Nanobody replacements against a Methylococcales plasmid stabilization system protein

The target was the plasmid stabilization system protein from Methylococcales: MYRVIYRKTAAKALLKMPHRAAEQFKEAFEQMAINDEDGLDIKKLEGREGFRLRIGGYRAIYLKLNDVLIIEVLKVGSRGDIYK

The starting nanobody, numbered sequentially along its chain like the target, was: QLQLVESGGGLVQAGGSLRLSCTASGSTYRMGWFRQGPGKEREFVAYIYTADGETYYADSVKGRFTISRDNAKNTLYLQMNSLKSEDTAVYYCAAYENIRSGYKAVWGKGTRVTVSS

Folding the sequences together gives this model.
Amino acid sequence: MYRVIYRKTAAKALLKMPHRAAEQFKEAFEQMAINDEDGLDIKKLEGREGFRLRIGGYRAIYLKLNDVLIIEVLKVGSRGDIYK
Amino acid sequence: QLQLVESGGGLVQAGGSLRLSCTASGSTYRMGWFRQGPGKEREFVAYIYTADGETYYADSVKGRFTISRDNAKNTLYLQMNSLKSEDTAVYYCAAYENIRSGYKAVWGKGTRVTVSS
């Protein structure tokens, strides 16, 4: 199984967003951790390493480090702010 | 090509301490320690993002183990205190190397830690 690691900036963003949206991200990453991406809105990033998970008006940027079984959540934010 | 060499393993009594080292042949941002006990799968121990020093630990080692890095020497450390028999394992250093097609894990050969009661 993957271990989910939240970088400090991502953890701070989850604390500032609506509680329901933050819980949806946490649940989605726990689902991903058991190799289940069913129903998740995921795209591979263009021109950079990593993936984007979309839930409503929010996005998370993450790396999936398969060889070490780590999902590292780099950033969470609104659509307009996430790609900066 | 990035290479990792671990050292510092040995035999130690329960309650004792050891410090593991892992020297990398080049710079990398993501390093960690993993371990494999007798008859068990390899498990996560500790992880560091070296650019800002953010650290992460498995629950079983929190408060007892400390991961750190000497950036000048490209050396990763694992300070292990209050060792228990269940900490007996081969400890592996790992780094995540950026390559053309993405990221790839690089593993050391491991160093053995035996905790006797």

All structures and binding outcomes here were computed, not measured.

The first candidate combined E to I at position 54 with Y to L at position 103. E54 had formed a salt bridge with target R7 and a hydrogen bond to the target's K8 backbone, while Y103 had rested against target E49 and L63. By the model's reckoning, this was a far weaker binder than the starting design, which remained the baseline. It could not be placed reliably. Isoleucine cannot make glutamate's polar contacts, a plausible cause, though neither replacement was tested alone.

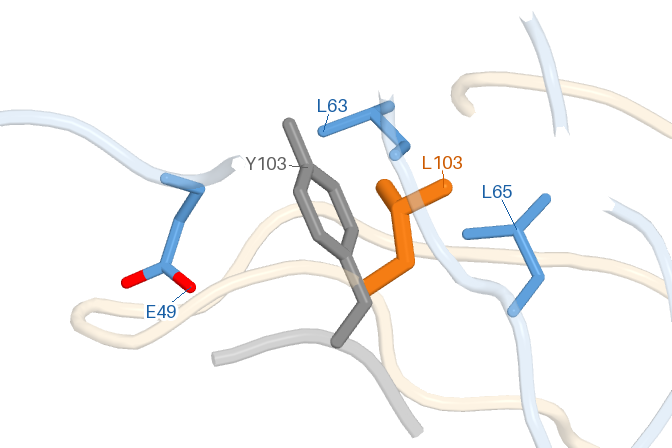
Y to L at position 103, overlaid on the earlier pose, with the old side chain gray, the new one orange and target E49, L63 and L65 blue. These views use one predicted model apiece and draw its polar contacts as dashes; the discussion ignores those that don't recur across predictions.

Next came Y to R at position 103 alone, removing the same ring from target E49 and L63. The prediction was that it likely favored complex formation, and it became the baseline. R103 only grazed target E49, K64 and D67, so the benefit may have come from general attraction to an acidic patch.

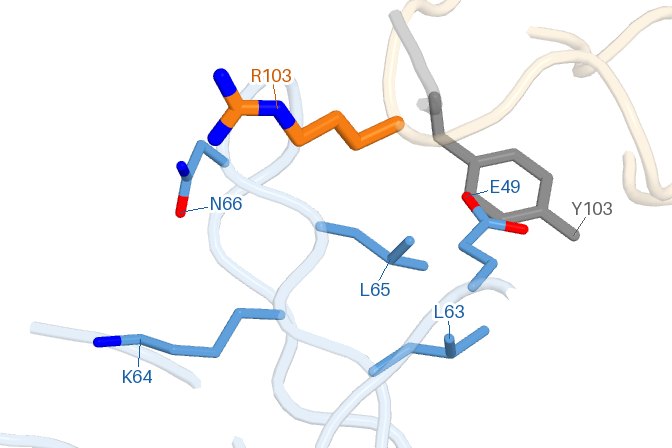
Y to R at position 103, near target E49, L63 and K64.

R to Y at position 100 replaced a residue with no steady target contact. Binding-wise, the candidate was predicted to be about unchanged, and R100 stayed. The tyrosine lay against target R48, a contact that apparently added little.

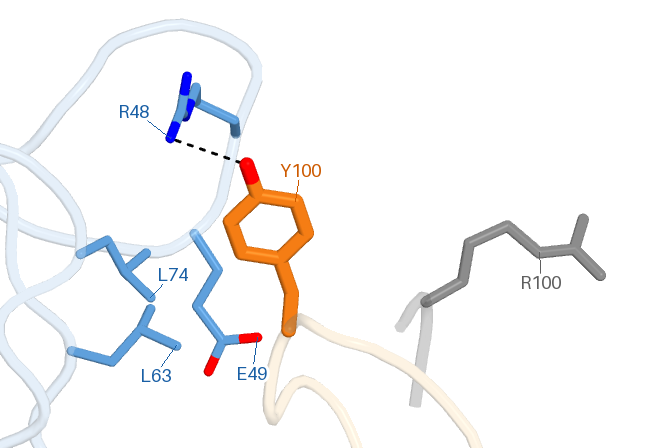
R to Y at position 100, near target R48 and E49, with the old binder overlaid on the new pose.

Y to I at position 49 came with G to A at position 102. Y49 had touched target R7 and hydrogen-bonded to target E72, while G102 had just reached target E49. The model rated this a far stronger binder, and both replacements were kept. I49 still touched R7, and A102 brushed target E49 and L63 through N66. Binder R30 gained packing against E72, and binder Y47 a hydrogen bond to it. The smaller residue at 49 may have let these neighbors settle, though alanine could also have steadied its loop.

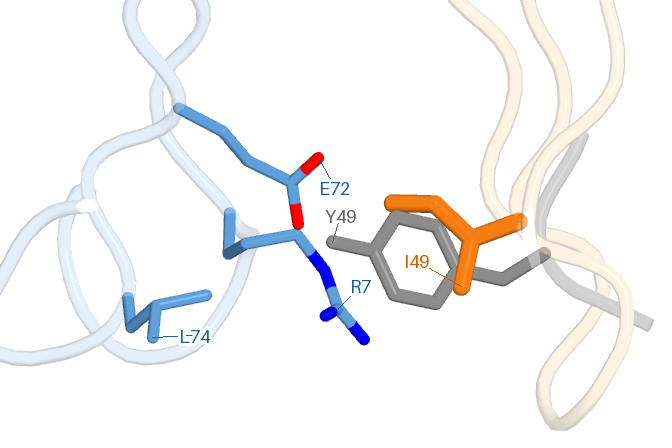
Y to I at position 49, near target R7, E72 and L74.

D to Y at position 52 and E to Q at position 54 replaced two acids that each formed a salt bridge with target R7. As modelled, the pair likely disfavored complex formation and was dropped. Y52 hardly reached R7, while Q54 kept the hydrogen bond to the target's K8 backbone. A new hydrogen bond from binder Y29 to R7 apparently could not make up for both salt bridges.

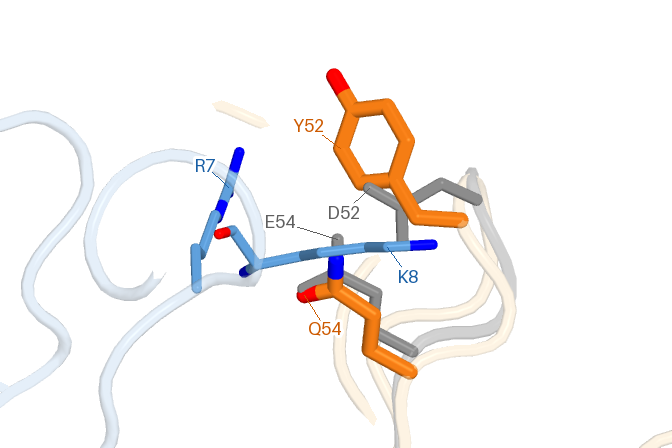
D to Y at position 52 and E to Q at position 54, near target R7 and K8.

Another candidate carried A to K at both positions 102 and 105. A102 had skimmed target E49 and L63 through N66, and A105 had sat against target D67, hydrogen-bonding to it through the backbone. Predicted binding was severely impaired, so both alanines stayed. No dependable complex emerged. One or both sites may have lacked room for lysine, despite the nearby acids.

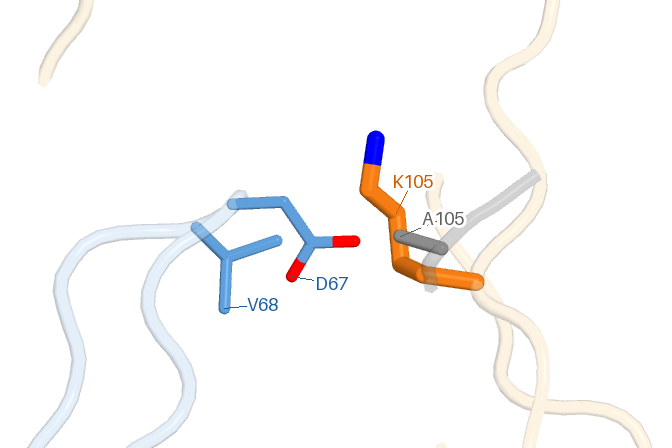
A to K at position 105, near target D67 and V68.

I to Y at position 49 was paired with A to S at position 102. I49 had leaned on target R7, and A102 had lightly touched target E49 and L63 through N66. By the model's reckoning, this bound more weakly than the baseline, which stood. Y49 hydrogen-bonded to target E72 and S102 to E49, but binder Y47 lost its contacts with target I5 and E72. The new hydrogen bonds may have come at the cost of more useful contacts.

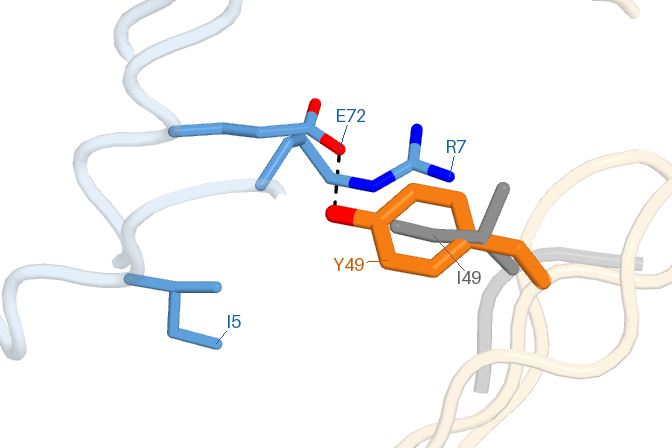
I to Y at position 49, near target I5, R7 and E72.

Y to E at position 47 and Y to I at position 56 followed. Y47 had covered target I5 and I70 and hydrogen-bonded to target E72, while Y56 had lain along target I5, Y6 and R7. In the prediction, the pair strongly disfavored complex formation and was discarded. The model found no trustworthy arrangement. Losing the rings probably cost packing, and glutamate may have been repelled by E72.

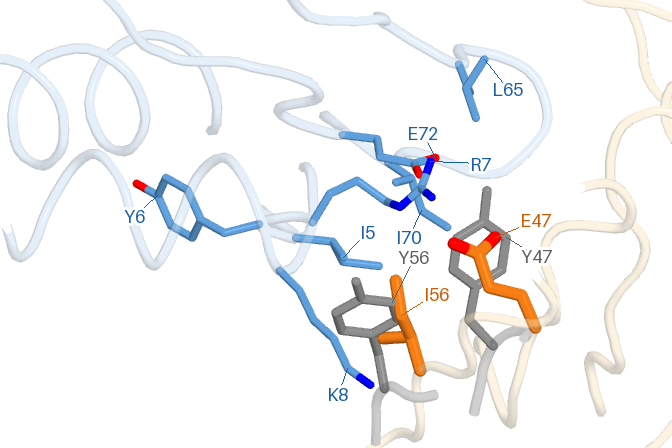
Y to E at position 47 and Y to I at position 56, near target I5, Y6, R7, I70 and E72.

Y to S at position 96 replaced a ring resting on target L65 and V68. Binding-wise, the candidate was computed to be impaired, and Y96 stayed. Serine made no steady contact, and binder R30 lost its packing against target E72. The hydrophobic pair seemed to need a larger partner.

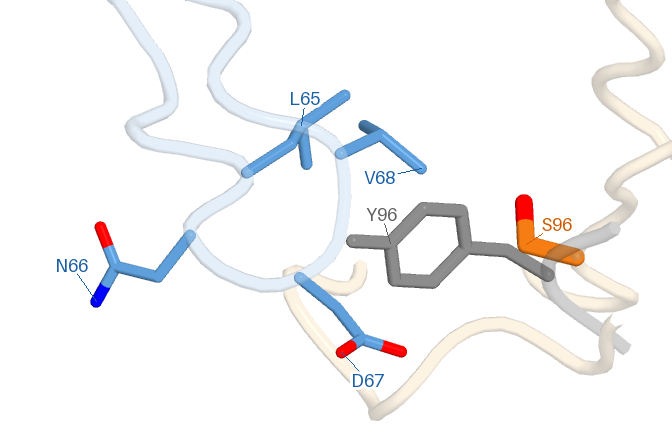
Y to S at position 96, near target L65 and V68.

Y to S at position 96 was then combined with A to G at position 102, changing both the ring on target L65 and V68 and the methyl beside target E49 and L63 through N66. The model judged this a weaker binder, and the baseline held. Neither new residue kept a steady contact. Serine alone had done similarly, leaving glycine's effect unclear.

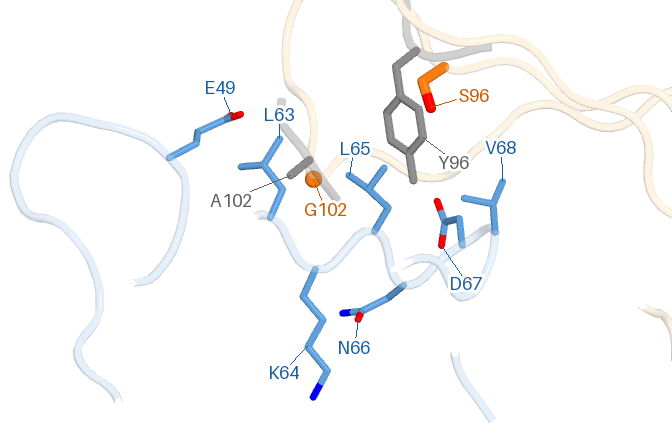
Y to S at position 96 and A to G at position 102, near target E49, L63, L65 and V68.

E to V at position 54 came with Y to M at position 96. E54 had engaged target R7 and K8, and Y96 target L65 and V68. The pair was predicted to disfavor complex formation heavily and was dropped. M96 still reached both hydrophobic residues, whereas V54 had no lasting contact and binder Y56 lost its packing against R7. That made position 54 the likelier cause.

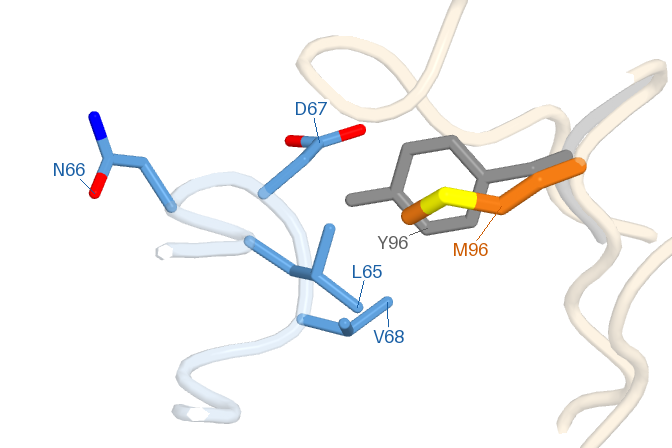
Y to M at position 96, near target L65 and V68.

E to Q at position 54 and Y to F at position 96 revisited those partners of target R7 and K8, and of target L65 and V68. Modelled binding was impaired, and neither was kept. F96 preserved the packing, and Q54 touched R7 and hydrogen-bonded to the K8 backbone. The missing salt bridge probably mattered, though the lost tyrosine hydroxyl could not be excluded.

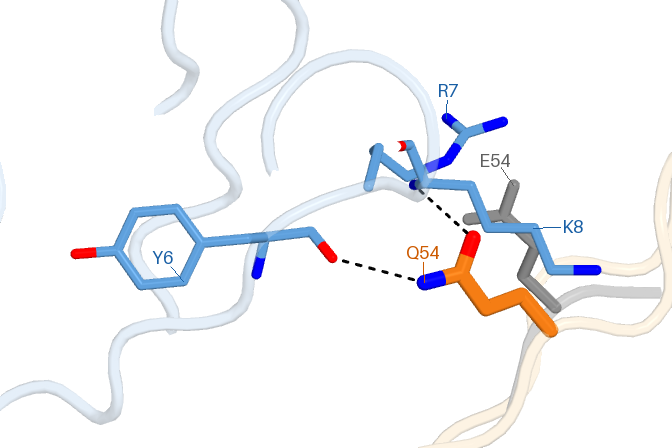
E to Q at position 54, near target Y6, R7 and K8.

M to E at position 31 was joined by I to V at position 49. M31 had made no steady target contact, and I49 had touched target R7. By the model's reckoning, this was a stronger binder, and it became the baseline. E31 also lacked steady contact, and V49 still touched R7. Binder Y29 now met target L63, and binder Y47 spread onto target L65 and E72. A small repositioning was plausible, but the replaced residues' own contacts did not explain the gain.

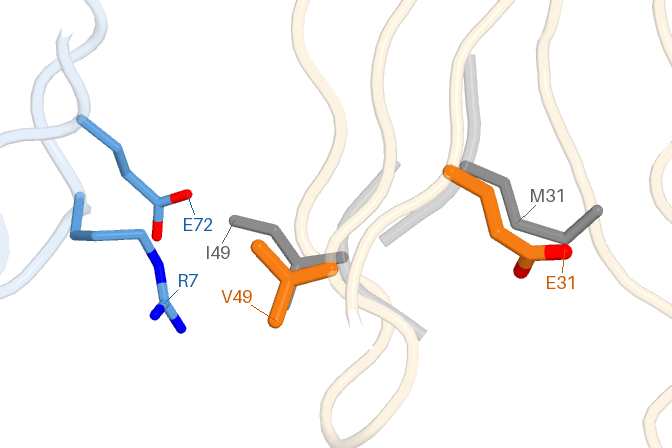
M to E at position 31 and I to V at position 49, with target R7 and E72.

Y to V at position 56 replaced a ring that spanned target I5, Y6 and R7 and hydrogen-bonded to R7. This likely disfavored complex formation, by a wide computed margin, so Y56 stayed. Valine reached only I5 and seemed too short to cover that stretch.

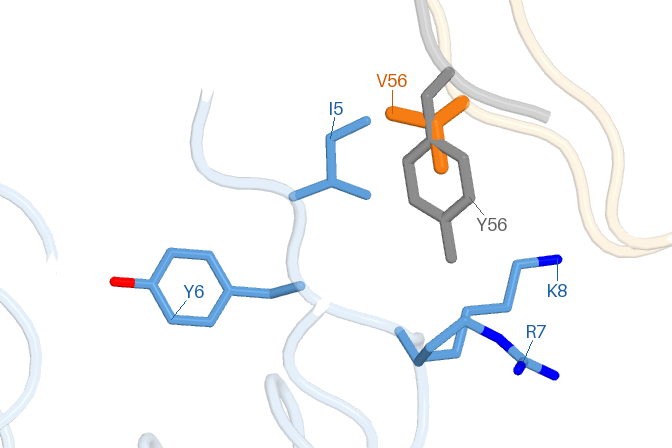
Y to V at position 56, near target I5, Y6 and R7.

R to K at position 30 came with A to E at position 105. R30 had formed a salt bridge with target E72 while close to the like-charged target R7, and A105 had contacted target D67. Binding-wise, the candidate was predicted to be greatly impaired and was dropped. Its placement was uncertain. Glutamate may have been crowded or repelled beside D67, or lysine may have matched E72 less well.

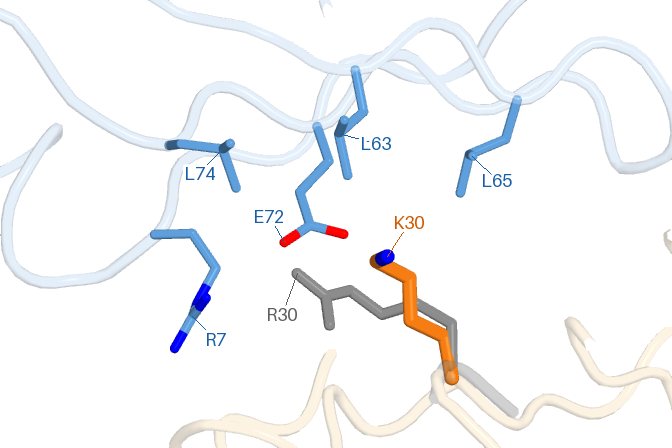
R to K at position 30, overlaid on the earlier pose, near target R7 and E72.

Y to R at both positions 29 and 47 came next. Y29 had touched target L63, and Y47 target I5, L65, I70 and E72. The model rated this a much weaker binder, and both tyrosines stayed. No reliable structure resulted, but charged side chains probably suited this largely hydrophobic surface poorly.

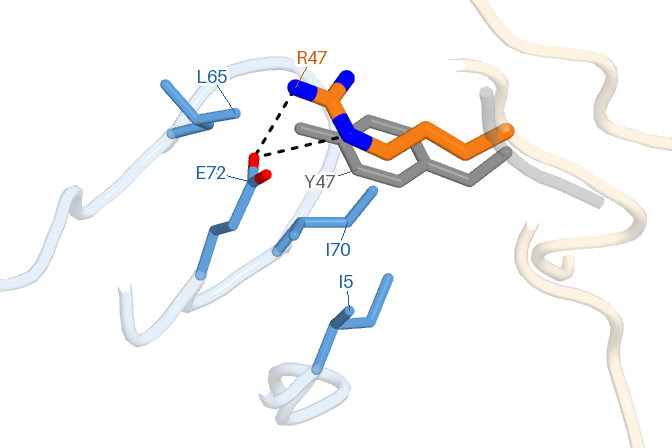
Y to R at position 47, near target I5, L65, I70 and E72.

E to K at position 54 reversed the charge of the residue contacting target R7 and K8. It was predicted to disfavor complex formation sharply, and E54 stayed. K54 held no steady contact, presumably repelled by R7. This single replacement supported what the paired ones had suggested about an acid here.

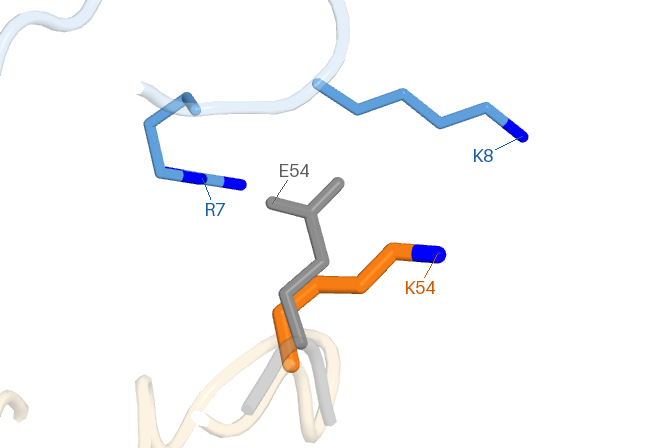
E to K at position 54, near target R7 and K8.

Y to T at position 96 was combined with K to P at position 104. Y96 had covered target L65 and V68 and hydrogen-bonded to the backbone of target D67, which K104 had only brushed. Expected binding was badly impaired, and the baseline stood. T96 lost those contacts, P104 still brushed D67, and binder Y29 and Y47 slipped off target L63 and L65, respectively. A small residue at 96 again seemed inadequate, and proline may also have distorted the loop.

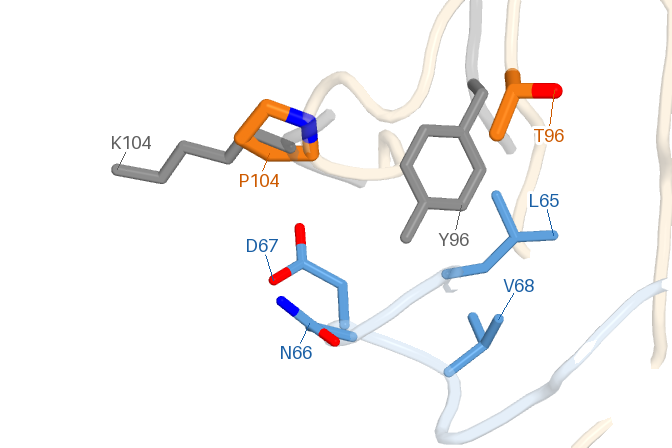
Y to T at position 96 and K to P at position 104, near target L65, D67 and V68.

D to E at position 52 came with I to R at position 99. D52 had formed a salt bridge with target R7, and I99 had rested on target E49. By the model's reckoning, this bound about as well as the baseline, which was retained. E52 only grazed R7, and R99 had no steady contact. Binder E54 gained packing against R7, while binder Y56 lost its hydrogen bond there. The salt bridge from position 52 seemed dispensable with E54 present.

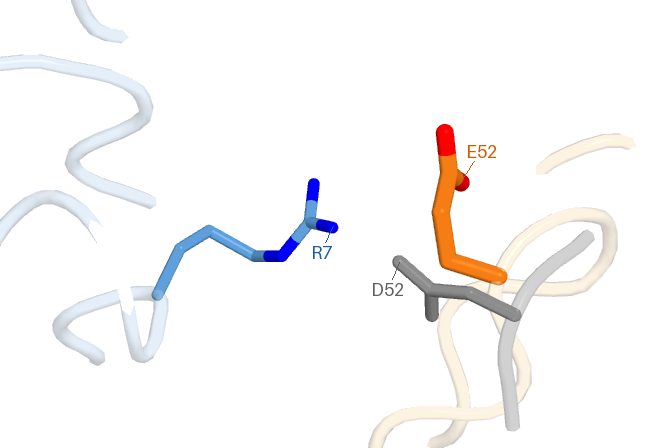
D to E at position 52, near target R7.

The best design carried M to E at position 31, Y to V at position 49, G to A at position 102 and Y to R at position 103. It had a confidently modelled interface and was predicted to bind far better than the start: QLQLVESGGGLVQAGGSLRLSCTASGSTYREGWFRQGPGKEREFVAYIVTADGETYYADSVKGRFTISRDNAKNTLYLQMNSLKSEDTAVYYCAAYENIRSARKAVWGKGTRVTVSS

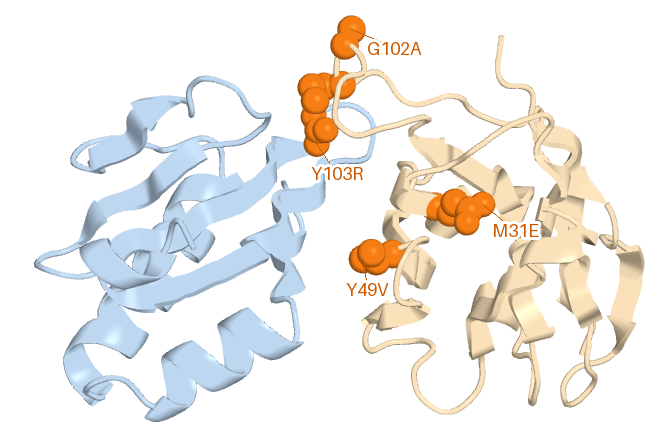
The final complex, with the target pale blue, the binder pale orange and side chains differing from the start as orange spheres.

Overall, the predictions favored a binder with glutamate at 54 facing target R7 and K8, and tyrosines at 47, 56 and 96 covering the target's hydrophobic I5, L65, V68 and I70 while hydrogen-bonding nearby. They also favored keeping R30 against target E72 and the small A105 against target D67, though neither was tested alone. Binder F34, F44 and W107 added packing but were never varied. Around this core, the preferred designs had a compact aliphatic residue at 49, alanine at 102 and arginine at 103, with only the arginine's benefit isolated and the role of E31 unresolved. The predictions went against candidates that removed the acid at 54, shrank 56 or 96, or put charged residues at 47 or 105.